Computed Mutation Effects in an Antibody Fv Directed at Ligand-Binding Protein SH3

The target is ligand-binding protein SH3 from Enterobacterales, and the binder is an antibody Fv made of a heavy-chain and a light-chain variable domain.

Target sequence: MAWCKAVLSPASVTHDYTSAYPDPIAVSKGERVLISHCDLQWRGWVWVTLASGKSGWAPQQLFSALSSHEGLCREDYCAHELTVRTGETLTILNALNGWYYAQKADGERGWLPQECATLL

Starting binder sequence: VH: QVQLVQSGAEVKKPGASVKVSCRASGYTFVFYGISWVRQAPGQGLEWMGWIRTSRGNTDYSQKLQGRVTMTTDTSTNTVYMELRTLQSDDTAVYYCARSPGLSPKSFYTNYKGVWGQGTTVTVSS VL: DVVMTQSPLSLPVTLGQPASISCRSSQSVGYINGPIFLNWFQQGPGQSPRRLIYKASDRDSGVPDRFSGSGSGTDFTLKISRVEAEDVGVYYCMQIFQLPYTFGGGTKVEIK

A model of the two together, with the target as the first chain:
């Protein structure tokens, strides 16, 4: 996560969040993808399509442009989201585009909206 | 239950401003945006803009840019829409409506589309 | 701006018969292999609009299964399998793919 804080920070979940993403995309460093440009409302997110045809949302910052519609993945990315309950303690690993990448007590890692947790 | 309740009808003179409130209940307010849509008498629906309630950022239709301001108060779960320099063709029913607000990822979530009851704004000399 | 064109403008129907409303966009309103950002709304006389369909084909909660949406690319259809008296009103399509979001001009459904 090139532009996130790299400092491990504890956080407390302040709102329940249920994962909305049943088949998360995963993109490897060095992988070429098709990029559909983001809507202004959703700044920082791009729709990417892998060579397999699998598609999903990814942070724009993870890609270097190869052309107007193709990008090169700069860092491994998995779109997996956590399901969390108010009162849980998480370890925040990174933050990007209004989301945290975090680890639950059981070791599961994934994304959740920053609105759902407060840094301790 | 998910609900959006708007402030009451207003009568204004040309050149004045109107500020319509939209109070949300029954859901996590900061997870969703609020869009504003208006409908002039006998006409179709016109999108005016939206606000991301968690962060306060907005996008407005270009037609209304410079005359409209949307704000949010997360302590009362309320969004406000202010339209300035009113003219007679601003006479309409103004609606607030819940929209996706966290990121495009939330479009995979089945959620109930909810509209406020509407606020009639009449601009007459 | 994405222009949304509905047809017909007026649709008189007989109770119990099917109805079909067309919506065409001036450009695609979805991503390749992604969701389609096309909604359908119903507005009864004197009422607020009510969302019927999102993502072109998914019914909102509480919407009867006689309503169905279909289409992709630029051509979309709302169907009512058997029109009931409560279905009278104006129906709108709306794209939420590209700012500014835009509505179709509406289709008025009346019982003849």
């Amino acid at each position: 996560m090139a532009w996130c804080k790299a400092v491990l920070s504890p956080a407390s979940v302040t709102h329940d969040y249920t994962s909305a993403y049943p088949d998360p995309i995963a993109v490897s460093k060095g992988e070429r993808v098709l990029i559909s440009h983001c809507d202004l409302q959703w700044r920082g997110w791009v729709w990417v399509t892998l060579a397999s045809g699998k598609s999903g949302w990814a942070p724009q910052q993870l890609f270097s442009a190869l052309s107007s519609h193709e990008g090169l993945c700069r860092e491994d990315y998995c779109a997996h989201e956590l399901t969390v309950r108010t009162g849980e303690t998480l370890t925040i690993l990174n933050a990007l585009n209004g989301w945290y990448y975090a680890q639950k007590a059981d070791g599961e890692r994934g994304w959740l909206p920053q609105e759902c947790a407060t840094l301790l | 239950q998910v609900q959006l309740v708007q402030s009451g009808a207003e009568v204004k003179k040309p050149g004045a401003s109107v500020k319509v409130s939209c109070r949300a209940s029954g859901y996590t307010f900061v997870f969703y945006g609020i869009s504003w849509v208006r409908q002039a008498p006998g006409q179709g629906l016109e999108w005016m803009g939206w606000i991301r309630t968690s962060r306060g950022n907005t996008d407005y239709s270009q037609k209304l840019q410079g005359r409209v301001t949307m704000t949010t108060d997360t302590s009362t779960n309320t969004v406000y829409m202010e339209l300035r320099t009113l003219q007679s063709d601003d006479t309409a029913v103004y609606y607030c409506a819940r929209s996706p607000g966290l990121s495009p990822k939330s479009f995979y979530t089945n959620y109930k589309g909810v509209w406020g009851q509407g606020t009639t704004v009449t601009v007459s000399s | 701006d994405v222009v949304m064109t509905q047809s017909p403008l007026s649709l008189p129907v007989t109770l119990g018969q099917p109805a079909s409303i067309s919506c065409r966009s001036s450009q695609s309103v979805g991503y390749i292999n992604g969701p389609i950002f096309l909604n359908w709304f119903q507005q009864g006389p004197g009422q607020s609009p009510r969302r019927l369909i999102y993502k072109a084909s998914d019914r909102d909660s509480g919407v009867p299964d006689r309503f169905s949406g279909s289409g992709s690319g630029t051509d979309f259809t709302l169907k009512i399998s058997r029109v009931e008296a409560e279905d009278v009103g104006v129906y709108y399509c709306m794209q939420i793919f590209q700012l500014p979001y835009t509505f179709g001009g509406g289709t008025k459904v009346e019982i003849k």

Structures and outcomes alike are computed from modelled interfaces; none is measured by experiment. Residues are numbered sequentially along each chain as shown.

1. The first variant carries two heavy-chain mutations, V30E in CDR-H1 and S103E in CDR-H3. Put simply, V30E with S103E is predicted to make this binder stick to the target far less tightly. In the starting design, V30 packs against the target's E115, and S103 sits against W45 and W99. With both glutamates in place the model settles on no reliable pose, so no new contacts can be read. A likely reason is charge: one glutamate would face the acidic E115, the other a pair of aromatic rings. The starting design stays in place.

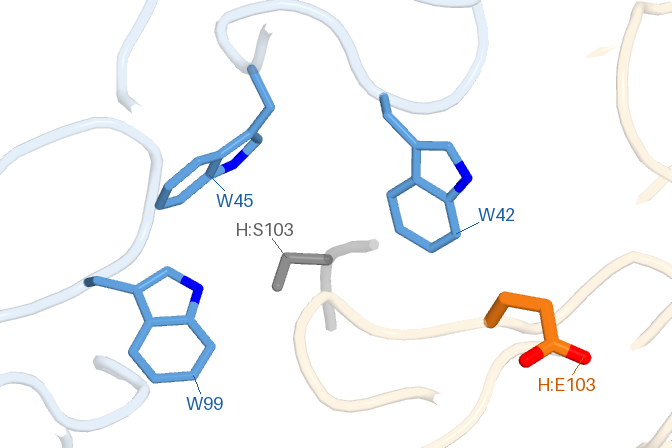
Heavy-chain S103E laid onto the earlier design's pose, with the old side chain in gray, the new one in orange and the target's W42, W45 and W99 in blue. Only one of the repeated predictions is pictured each time, with dashes for its possible hydrogen bonds; some don't hold up in repeat predictions, and the text doesn't count them.

2. This variant changes two light-chain CDR-L3 residues, L99S and Y101R. Status of L99S with Y101R: predicted affinity improved over the starting design. Before, L99 packs on the target's L40 and Q41, while Y101 packs on Q41 and hydrogen-bonds to it. Afterwards, the backbone of S99 hydrogen-bonds to D39, and R101 forms a salt bridge with D39 while keeping a hydrogen bond to Q41. Elsewhere, heavy-chain F31 gains packing on E115. The arginine's positive charge probably suits the acidic D39, though the two mutations are not separated. Both are carried forward in the best design so far.

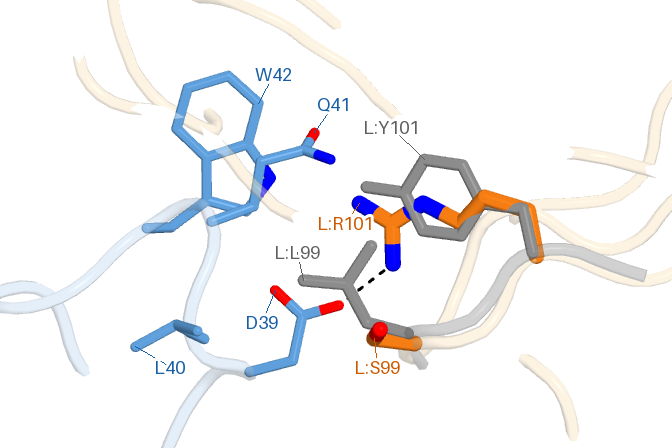
Light-chain Y101R and L99S beside the target's D39, L40, Q41 and W42.

3. Three mutations come together here: heavy-chain T28R (CDR-H1) and K105T (CDR-H3), and light-chain G34L (CDR-L1). T28R, K105T and G34L render the binder far less potent at binding the target, according to the model. R28 still packs on the target's H15, as T28 did. L34 gains packing on W47 and W57, where G34 has almost no contact. K105, however, packs on Y21, W45, W57 and W99 and pairs with E81, whereas T105 keeps only Y21. Contacts from heavy-chain S103 to W45, and from light-chain Y31 and P35 to W57 and W47, also disappear. Threonine is short and uncharged, which may explain part of the loss. The best design so far is unchanged.

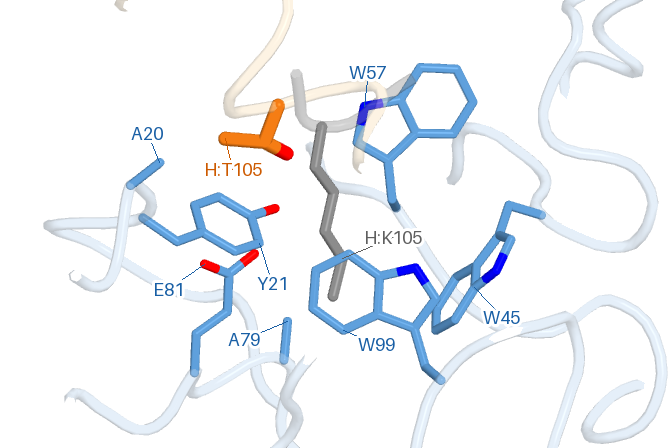
Heavy-chain K105T among the target's A20, Y21, W45, W57, A79, E81 and W99.

4. The next variant combines heavy-chain W50H (CDR-H2) and P104W (CDR-H3) with light-chain N33T (CDR-L1). Put simply, W50H, P104W and N33T together are predicted to make this binder stick to the target far less tightly. W50 packs on the target's Q41, but H50 finds no lasting contact. P104 packs on W42, W45 and W57; W104 lies instead against Y17, P113, E115 and C116, and the whole pose shifts. T33 exchanges N33's hydrogen bond to the backbone of G53 for contacts with T49. Light-chain Q98 gains D39, while heavy-chain L102 loses P113 and E115, and S103 loses W45. Tryptophan is perhaps too bulky for the space that proline fills. None of the three is kept.

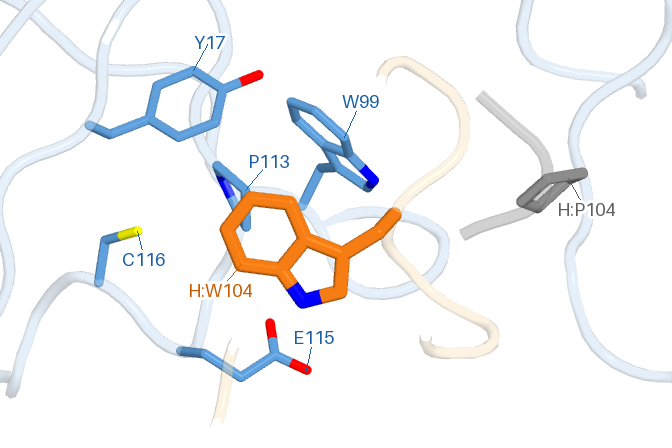
Heavy-chain P104W, with the old binder laid onto the new pose, near the target's Y17, W99, P113, E115 and C116.

5. This variant carries heavy-chain T28L in CDR-H1, plus P104M and K105M in CDR-H3. Status of T28L, P104M and K105M: predicted affinity strongly diminished versus the best design so far. L28 still packs on the target's H15. M104 holds W45 and W57 but gives up W42, which heavy-chain L102 now touches. M105 retains Y21, E81 and W99 yet loses W45, W57 and the salt bridge with E81. Heavy-chain V30, P100 and S103 also lose their contacts with E115, W42 and W45 respectively. Methionine cannot supply lysine's positive charge beside E81, a plausible contributor to the drop. The earlier residues remain.

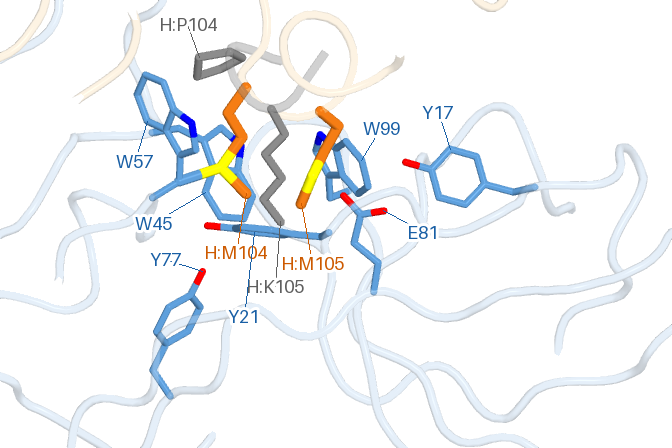
Heavy-chain K105M and P104M with the target's Y17, Y21, W45, W57, Y77, E81 and W99.

6. A single mutation is tested here, heavy-chain S103G in CDR-H3. S103G renders the binder far less potent at binding the target, by prediction. S103 packs on the target's W45 and W99, while G103 makes only slight contact with W42. New hydrogen bonds do appear: from the backbones of L102 and P104 to W99 and W57, and from K105 to the backbone of A79. Against these, P100 loses W42, K105 loses Y21, and light-chain N33 loses its hydrogen bond to the backbone of G53. Glycine has no side chain to fill the space between the tryptophans, which probably matters more than the added hydrogen bonds. S103 is retained.

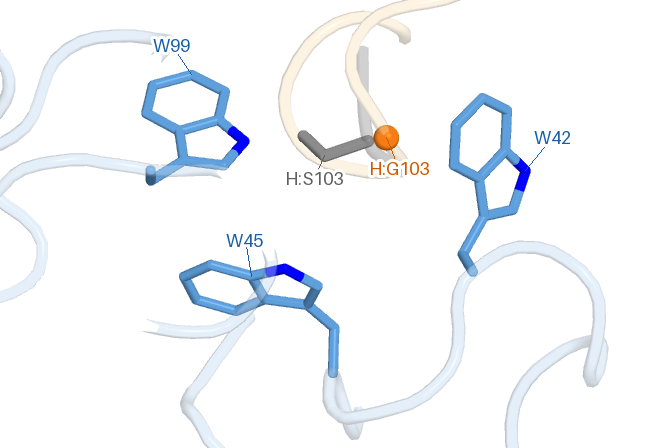
Heavy-chain S103G beside the target's W42, W45 and W99.

7. Here heavy-chain R55Y (CDR-H2) and P104L (CDR-H3) join light-chain P35I (CDR-L1). Put simply, R55Y, P104L and P35I are together expected to make this binder stick to the target far less tightly. In the best design so far, R55 pairs with the target's E115, P104 packs on W42, W45 and W57, and P35 packs on W47. The variant yields no trustworthy pose, so its replacement contacts are unknown. Tyrosine does remove a positive charge facing E115, but the three effects cannot be told apart. All three are dropped.

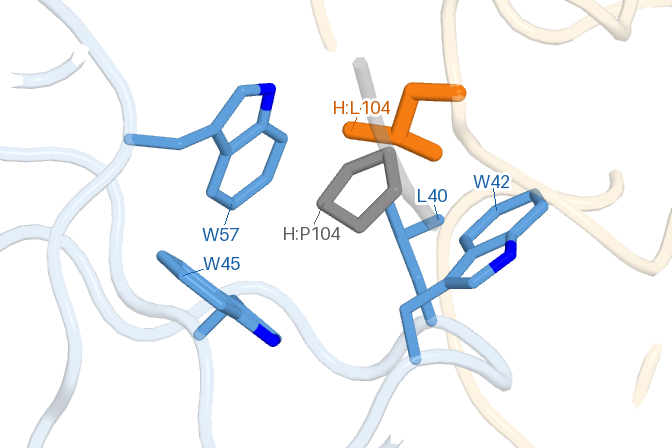
Heavy-chain P104L near the target's L40, W42, W45 and W57.

8. This variant has one light-chain mutation, I32Y in CDR-L1. Status of I32Y: predicted affinity retained from the best design so far. The backbone of I32 hydrogen-bonds to the target's W47, and the backbone of Y32 does the same. The tyrosine side chain also packs on T49. Because the original bond comes from the backbone, a change of side chain can plausibly leave it intact, and the extra packing seems to add little. With no predicted gain, I32 stays.

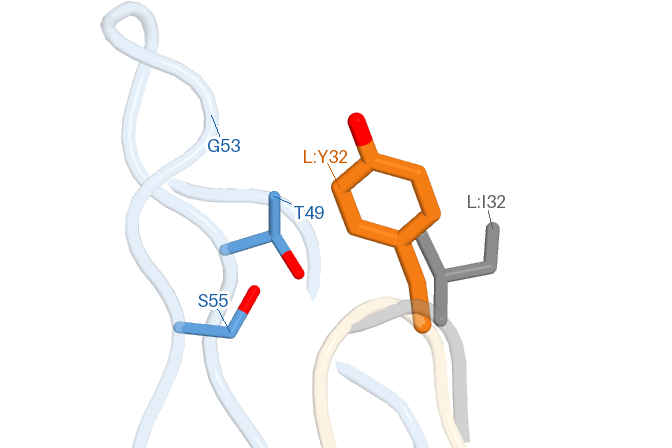
Light-chain I32Y beside the target's T49, G53 and S55.

9. Three mutations are combined: heavy-chain D59N (CDR-H2), and light-chain G34Y (CDR-L1) and R101M (CDR-L3). D59N, G34Y and R101M render the binder far less potent at binding the target in the model. D59 sits near the target's D39, a like charge, and N59 packs on Q41 instead. Y34 gains W47 and W57. R101 loses its salt bridge with D39 and its hydrogen bond to Q41, leaving M101 only packing on Q41. Light-chain Y31 gains a hydrogen bond to the backbone of C38, but heavy-chain F31 loses E115, and light-chain P35 and F37 lose W47 and W57. The missing arginine charge may weigh most, although nothing isolates it. The best design so far stands.

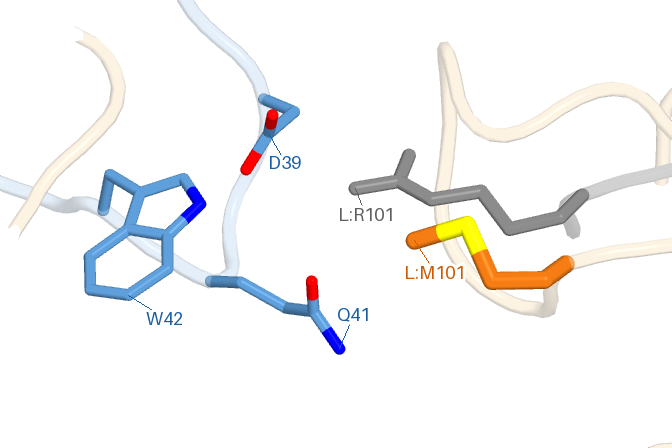
Light-chain R101M with the target's D39, Q41 and W42.

10. This variant alters three CDR-H3 residues of the heavy-chain: G101A, K105R and F107Y. Put simply, G101A, K105R and F107Y are predicted to make this binder stick to the target far less tightly. A101, like G101, only grazes the target's W42, and Y107 loses the slight contact F107 had there. R105 keeps the salt bridge with E81 and adds a hydrogen bond to the backbone of A79, but gives up Y21 and W57. Light-chain Y31 gains C38, while heavy-chain R55, S103 and Y108 lose E115, W99 and Y21. Positive charge at 105 is evidently not sufficient by itself; arginine's larger size may disturb the packing. None of these mutations is adopted.

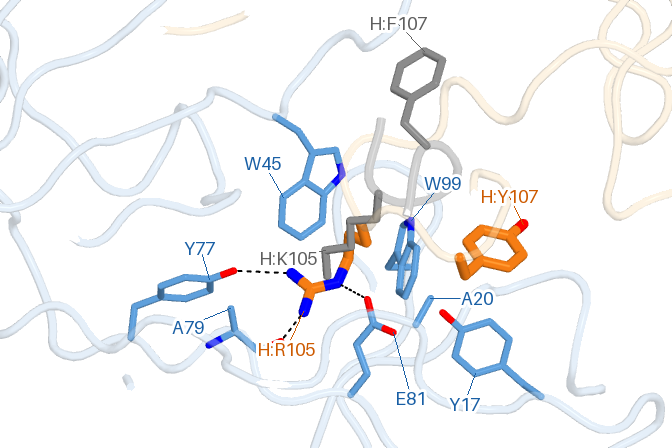
Heavy-chain K105R and F107Y among the target's Y17, A20, W45, Y77, A79, E81 and W99.

11. One CDR-H2 mutation is made, heavy-chain S54G. Status of S54G: predicted affinity improved over the best design so far. S54 hydrogen-bonds to the target's E115 and packs on it, whereas G54 scarcely meets it. Nearby, R52 gains hydrogen bonds to the backbones of N97 and G98, and V30 gains H15. In exchange, T28 loses H15, F31 loses E115, and R55 loses its salt bridge with E115. The smaller glycine may leave R52 freer to reach the target. S54G is carried forward, alongside light-chain L99S and Y101R.

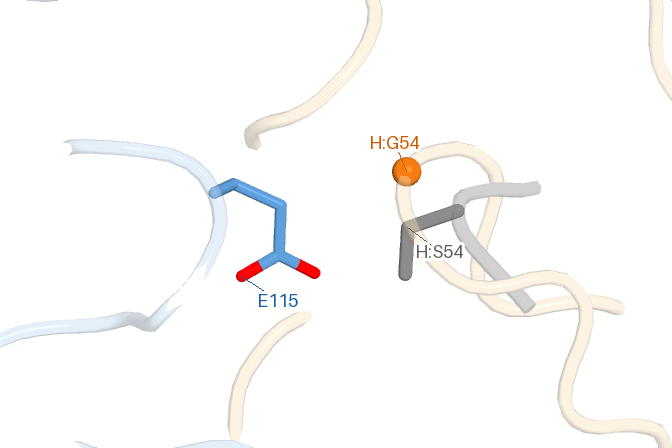
Heavy-chain S54G beside the target's E115.

12. Heavy-chain G54T (CDR-H2) is paired with light-chain F37N (CDR-L1). G54T and F37N render the binder neither more nor less potent at binding the target, as computed. T54 recovers both a hydrogen bond to and packing on the target's E115, but R52 loses its hydrogen bonds to the backbones of N97 and G98, and V30 loses H15. F37 packs on L40 and W57; N37 has no stable contact. Light-chain Y31 gains H37, and heavy-chain D59 touches L40 but comes close to the like-charged D39. Gains and losses may simply offset one another. G54 and F37 are kept.

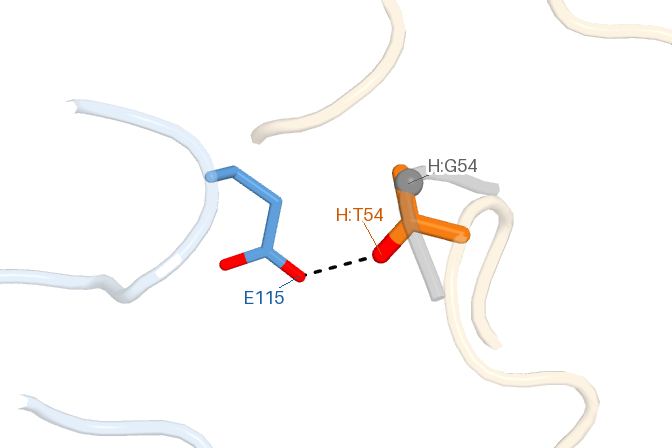
Heavy-chain G54T beside the target's E115.

13. This variant joins heavy-chain G101A and S103N, both in CDR-H3, with light-chain F97E in CDR-L3. Put simply, G101A, S103N and F97E are together predicted to make this binder stick to the target far less tightly. The backbone of G101 hydrogen-bonds to the target's W42, a bond A101 lacks. N103 gains hydrogen bonds to Y17 and E81 and keeps W99, but loses W45. E97, like F97, has only marginal contact. T28 gains H15 and the backbone of light-chain I32 gains W47, while heavy-chain F31, W50 and R52 lose Y17, W42 and the backbone of N97. Asparagine's new polar contacts apparently do not make up for what is lost. The best design so far remains.

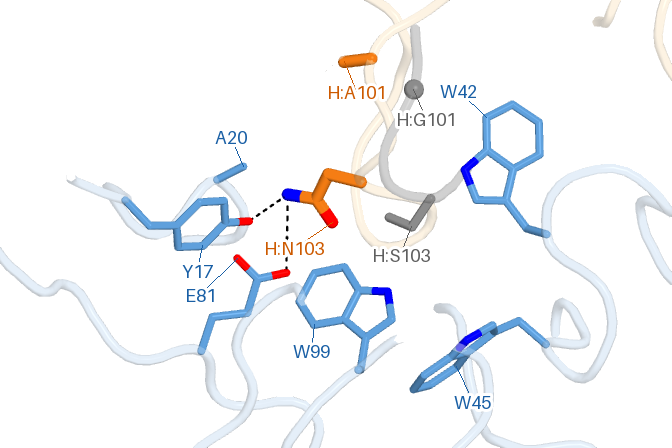
Heavy-chain S103N and G101A with the target's Y17, A20, W42, W45, E81 and W99.

14. The mutations here are heavy-chain R52H (CDR-H2) and G101I (CDR-H3), with light-chain G34V (CDR-L1). Status of R52H, G101I and G34V: predicted affinity strongly diminished versus the best design so far. R52 pairs with the target's E115, packs on G98 and hydrogen-bonds to the backbones of N97 and G98. The backbone of G101 bonds to W42, and G34 hardly meets W47. The model gives no dependable pose for the variant, so what replaces these contacts is unknown. Histidine is a weaker positive partner for E115, one possible reason among three mutations. All three are set aside.

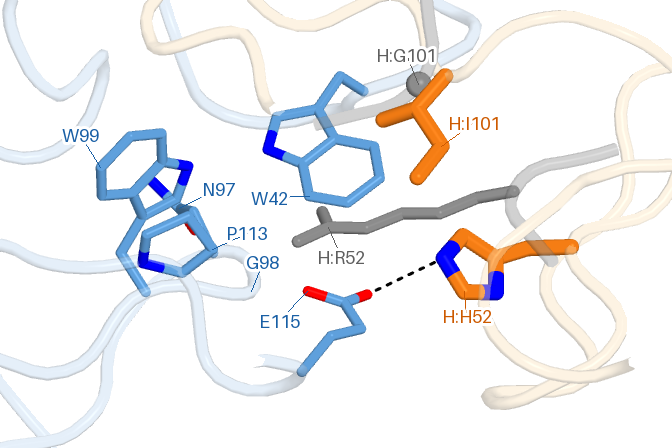
Heavy-chain R52H and G101I near the target's W42, N97, G98, W99, P113 and E115.

15. Three heavy-chain mutations arrive together: F31L in CDR-H1, and S99T and F107A in CDR-H3. F31L, S99T and F107A render the binder more potent at binding the target, by prediction. F31 packs on the target's H15, Y17 and C116, while L31 keeps only Y17. Residue 99 has no lasting contact before or after, and A107 gives up F107's packing on W42. Elsewhere, T28 gains H15, D59 hydrogen-bonds to the backbone of Q41, and light-chain R101 pairs with D39. G101, P104 and K105 lose contacts with W42, L40 and W99. The contacts do not clearly explain the gain, and no single mutation can be credited. All three are carried forward.

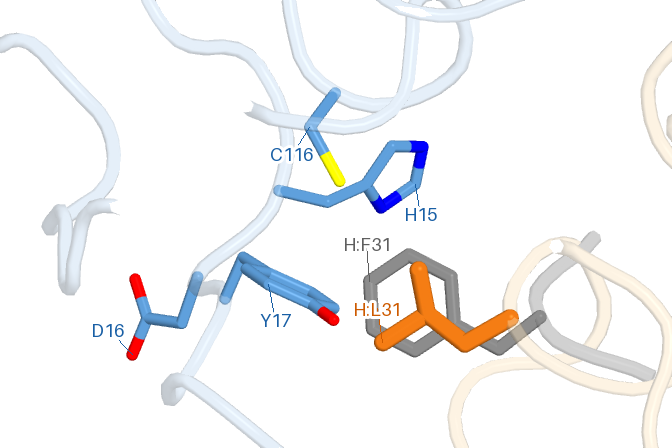
Heavy-chain F31L beside the target's H15, D16, Y17 and C116.

16. A lone CDR-H2 mutation follows, heavy-chain R55L. Put simply, R55L is predicted to make this binder stick to the target just as before. R55 packs on the target's G98, Q114 and E115 and hydrogen-bonds to Q114; L55 keeps the packing but not the bond. D59 exchanges its bond to the backbone of Q41 for a salt bridge with R43. Light-chain F37 gains L40, while R101 trades its salt bridge with D39 and hydrogen bond to Q41 for a hydrogen bond to the backbone of D39. The retained packing probably compensates for the lost polar contact. R55 stays.

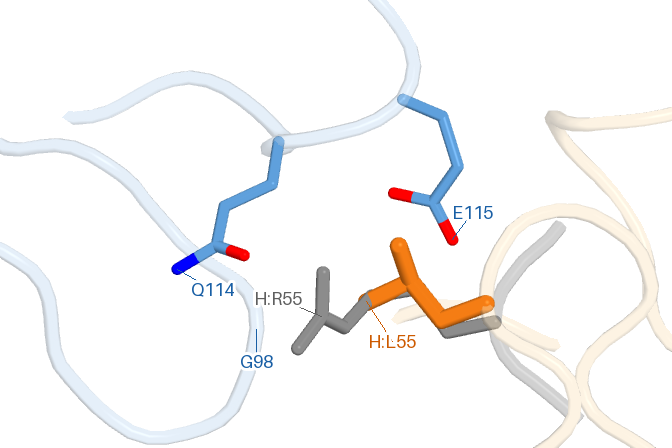
Heavy-chain R55L with the target's G98, Q114 and E115.

The overall best is therefore the design from variant 15, which carries heavy-chain F31L, S54G, S99T and F107A and light-chain L99S and Y101R. It is predicted to bind far better than the starting design.

Final binder sequence: VH: QVQLVQSGAEVKKPGASVKVSCRASGYTFVLYGISWVRQAPGQGLEWMGWIRTGRGNTDYSQKLQGRVTMTTDTSTNTVYMELRTLQSDDTAVYYCARTPGLSPKSAYTNYKGVWGQGTTVTVSS VL: DVVMTQSPLSLPVTLGQPASISCRSSQSVGYINGPIFLNWFQQGPGQSPRRLIYKASDRDSGVPDRFSGSGSGTDFTLKISRVEAEDVGVYYCMQIFQSPRTFGGGTKVEIK

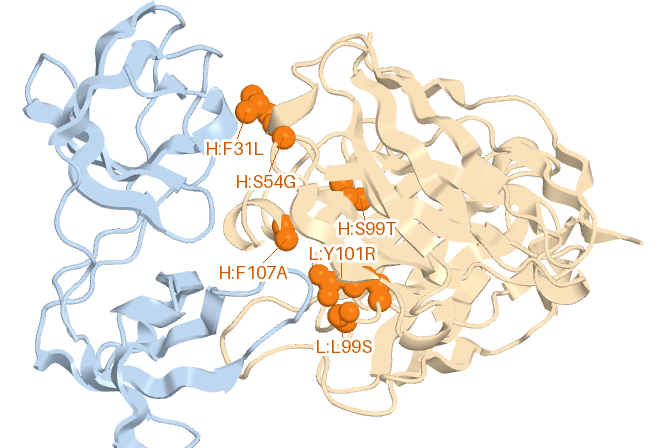
The whole final complex, with the target in pale blue, the binder in pale orange and the side chains that differ from the start as orange spheres.

What this target wants from a binder, as far as the predictions show, is a compact CDR-H3 set against its tryptophans and positive charge near its acidic residues. Heavy-chain S103 is the clearest case: glycine alone is strongly disfavored there, and the variants with glutamate or asparagine fare badly too. The predictions favor a small side chain that still touches W45 and W99. Next to it, P104 suits W42, W45 and W57, and K105 combines aromatic packing with a salt bridge to E81. Every variant that replaces either residue falls far behind, but always with other mutations present, so advice to keep both is sensible rather than proven.

At the acidic edge, heavy-chain R52 reaches E115 and the backbones of N97 and G98, and is best left as arginine. Position 55 is more forgiving, since leucine alone holds its rank. Position 54 favors glycine over serine, and a direct contact with E115 there appears dispensable. In the light-chain, arginine at 101 suits D39 and Q41, with serine at 99 beside it, though the two were tested only as a pair. The light-chain 32 position accepts tyrosine without gain.

The predictions advise against acidic side chains facing E115 or the tryptophans, and against bulk at heavy-chain 104. Larger residues at heavy-chain G101 and light-chain G34 appear only in losing combinations, so caution is reasonable there, without a firm verdict. Leucine at heavy-chain 31 and alanine at 107 belong to a favorable set, which suggests that more aromatic surface is not always better.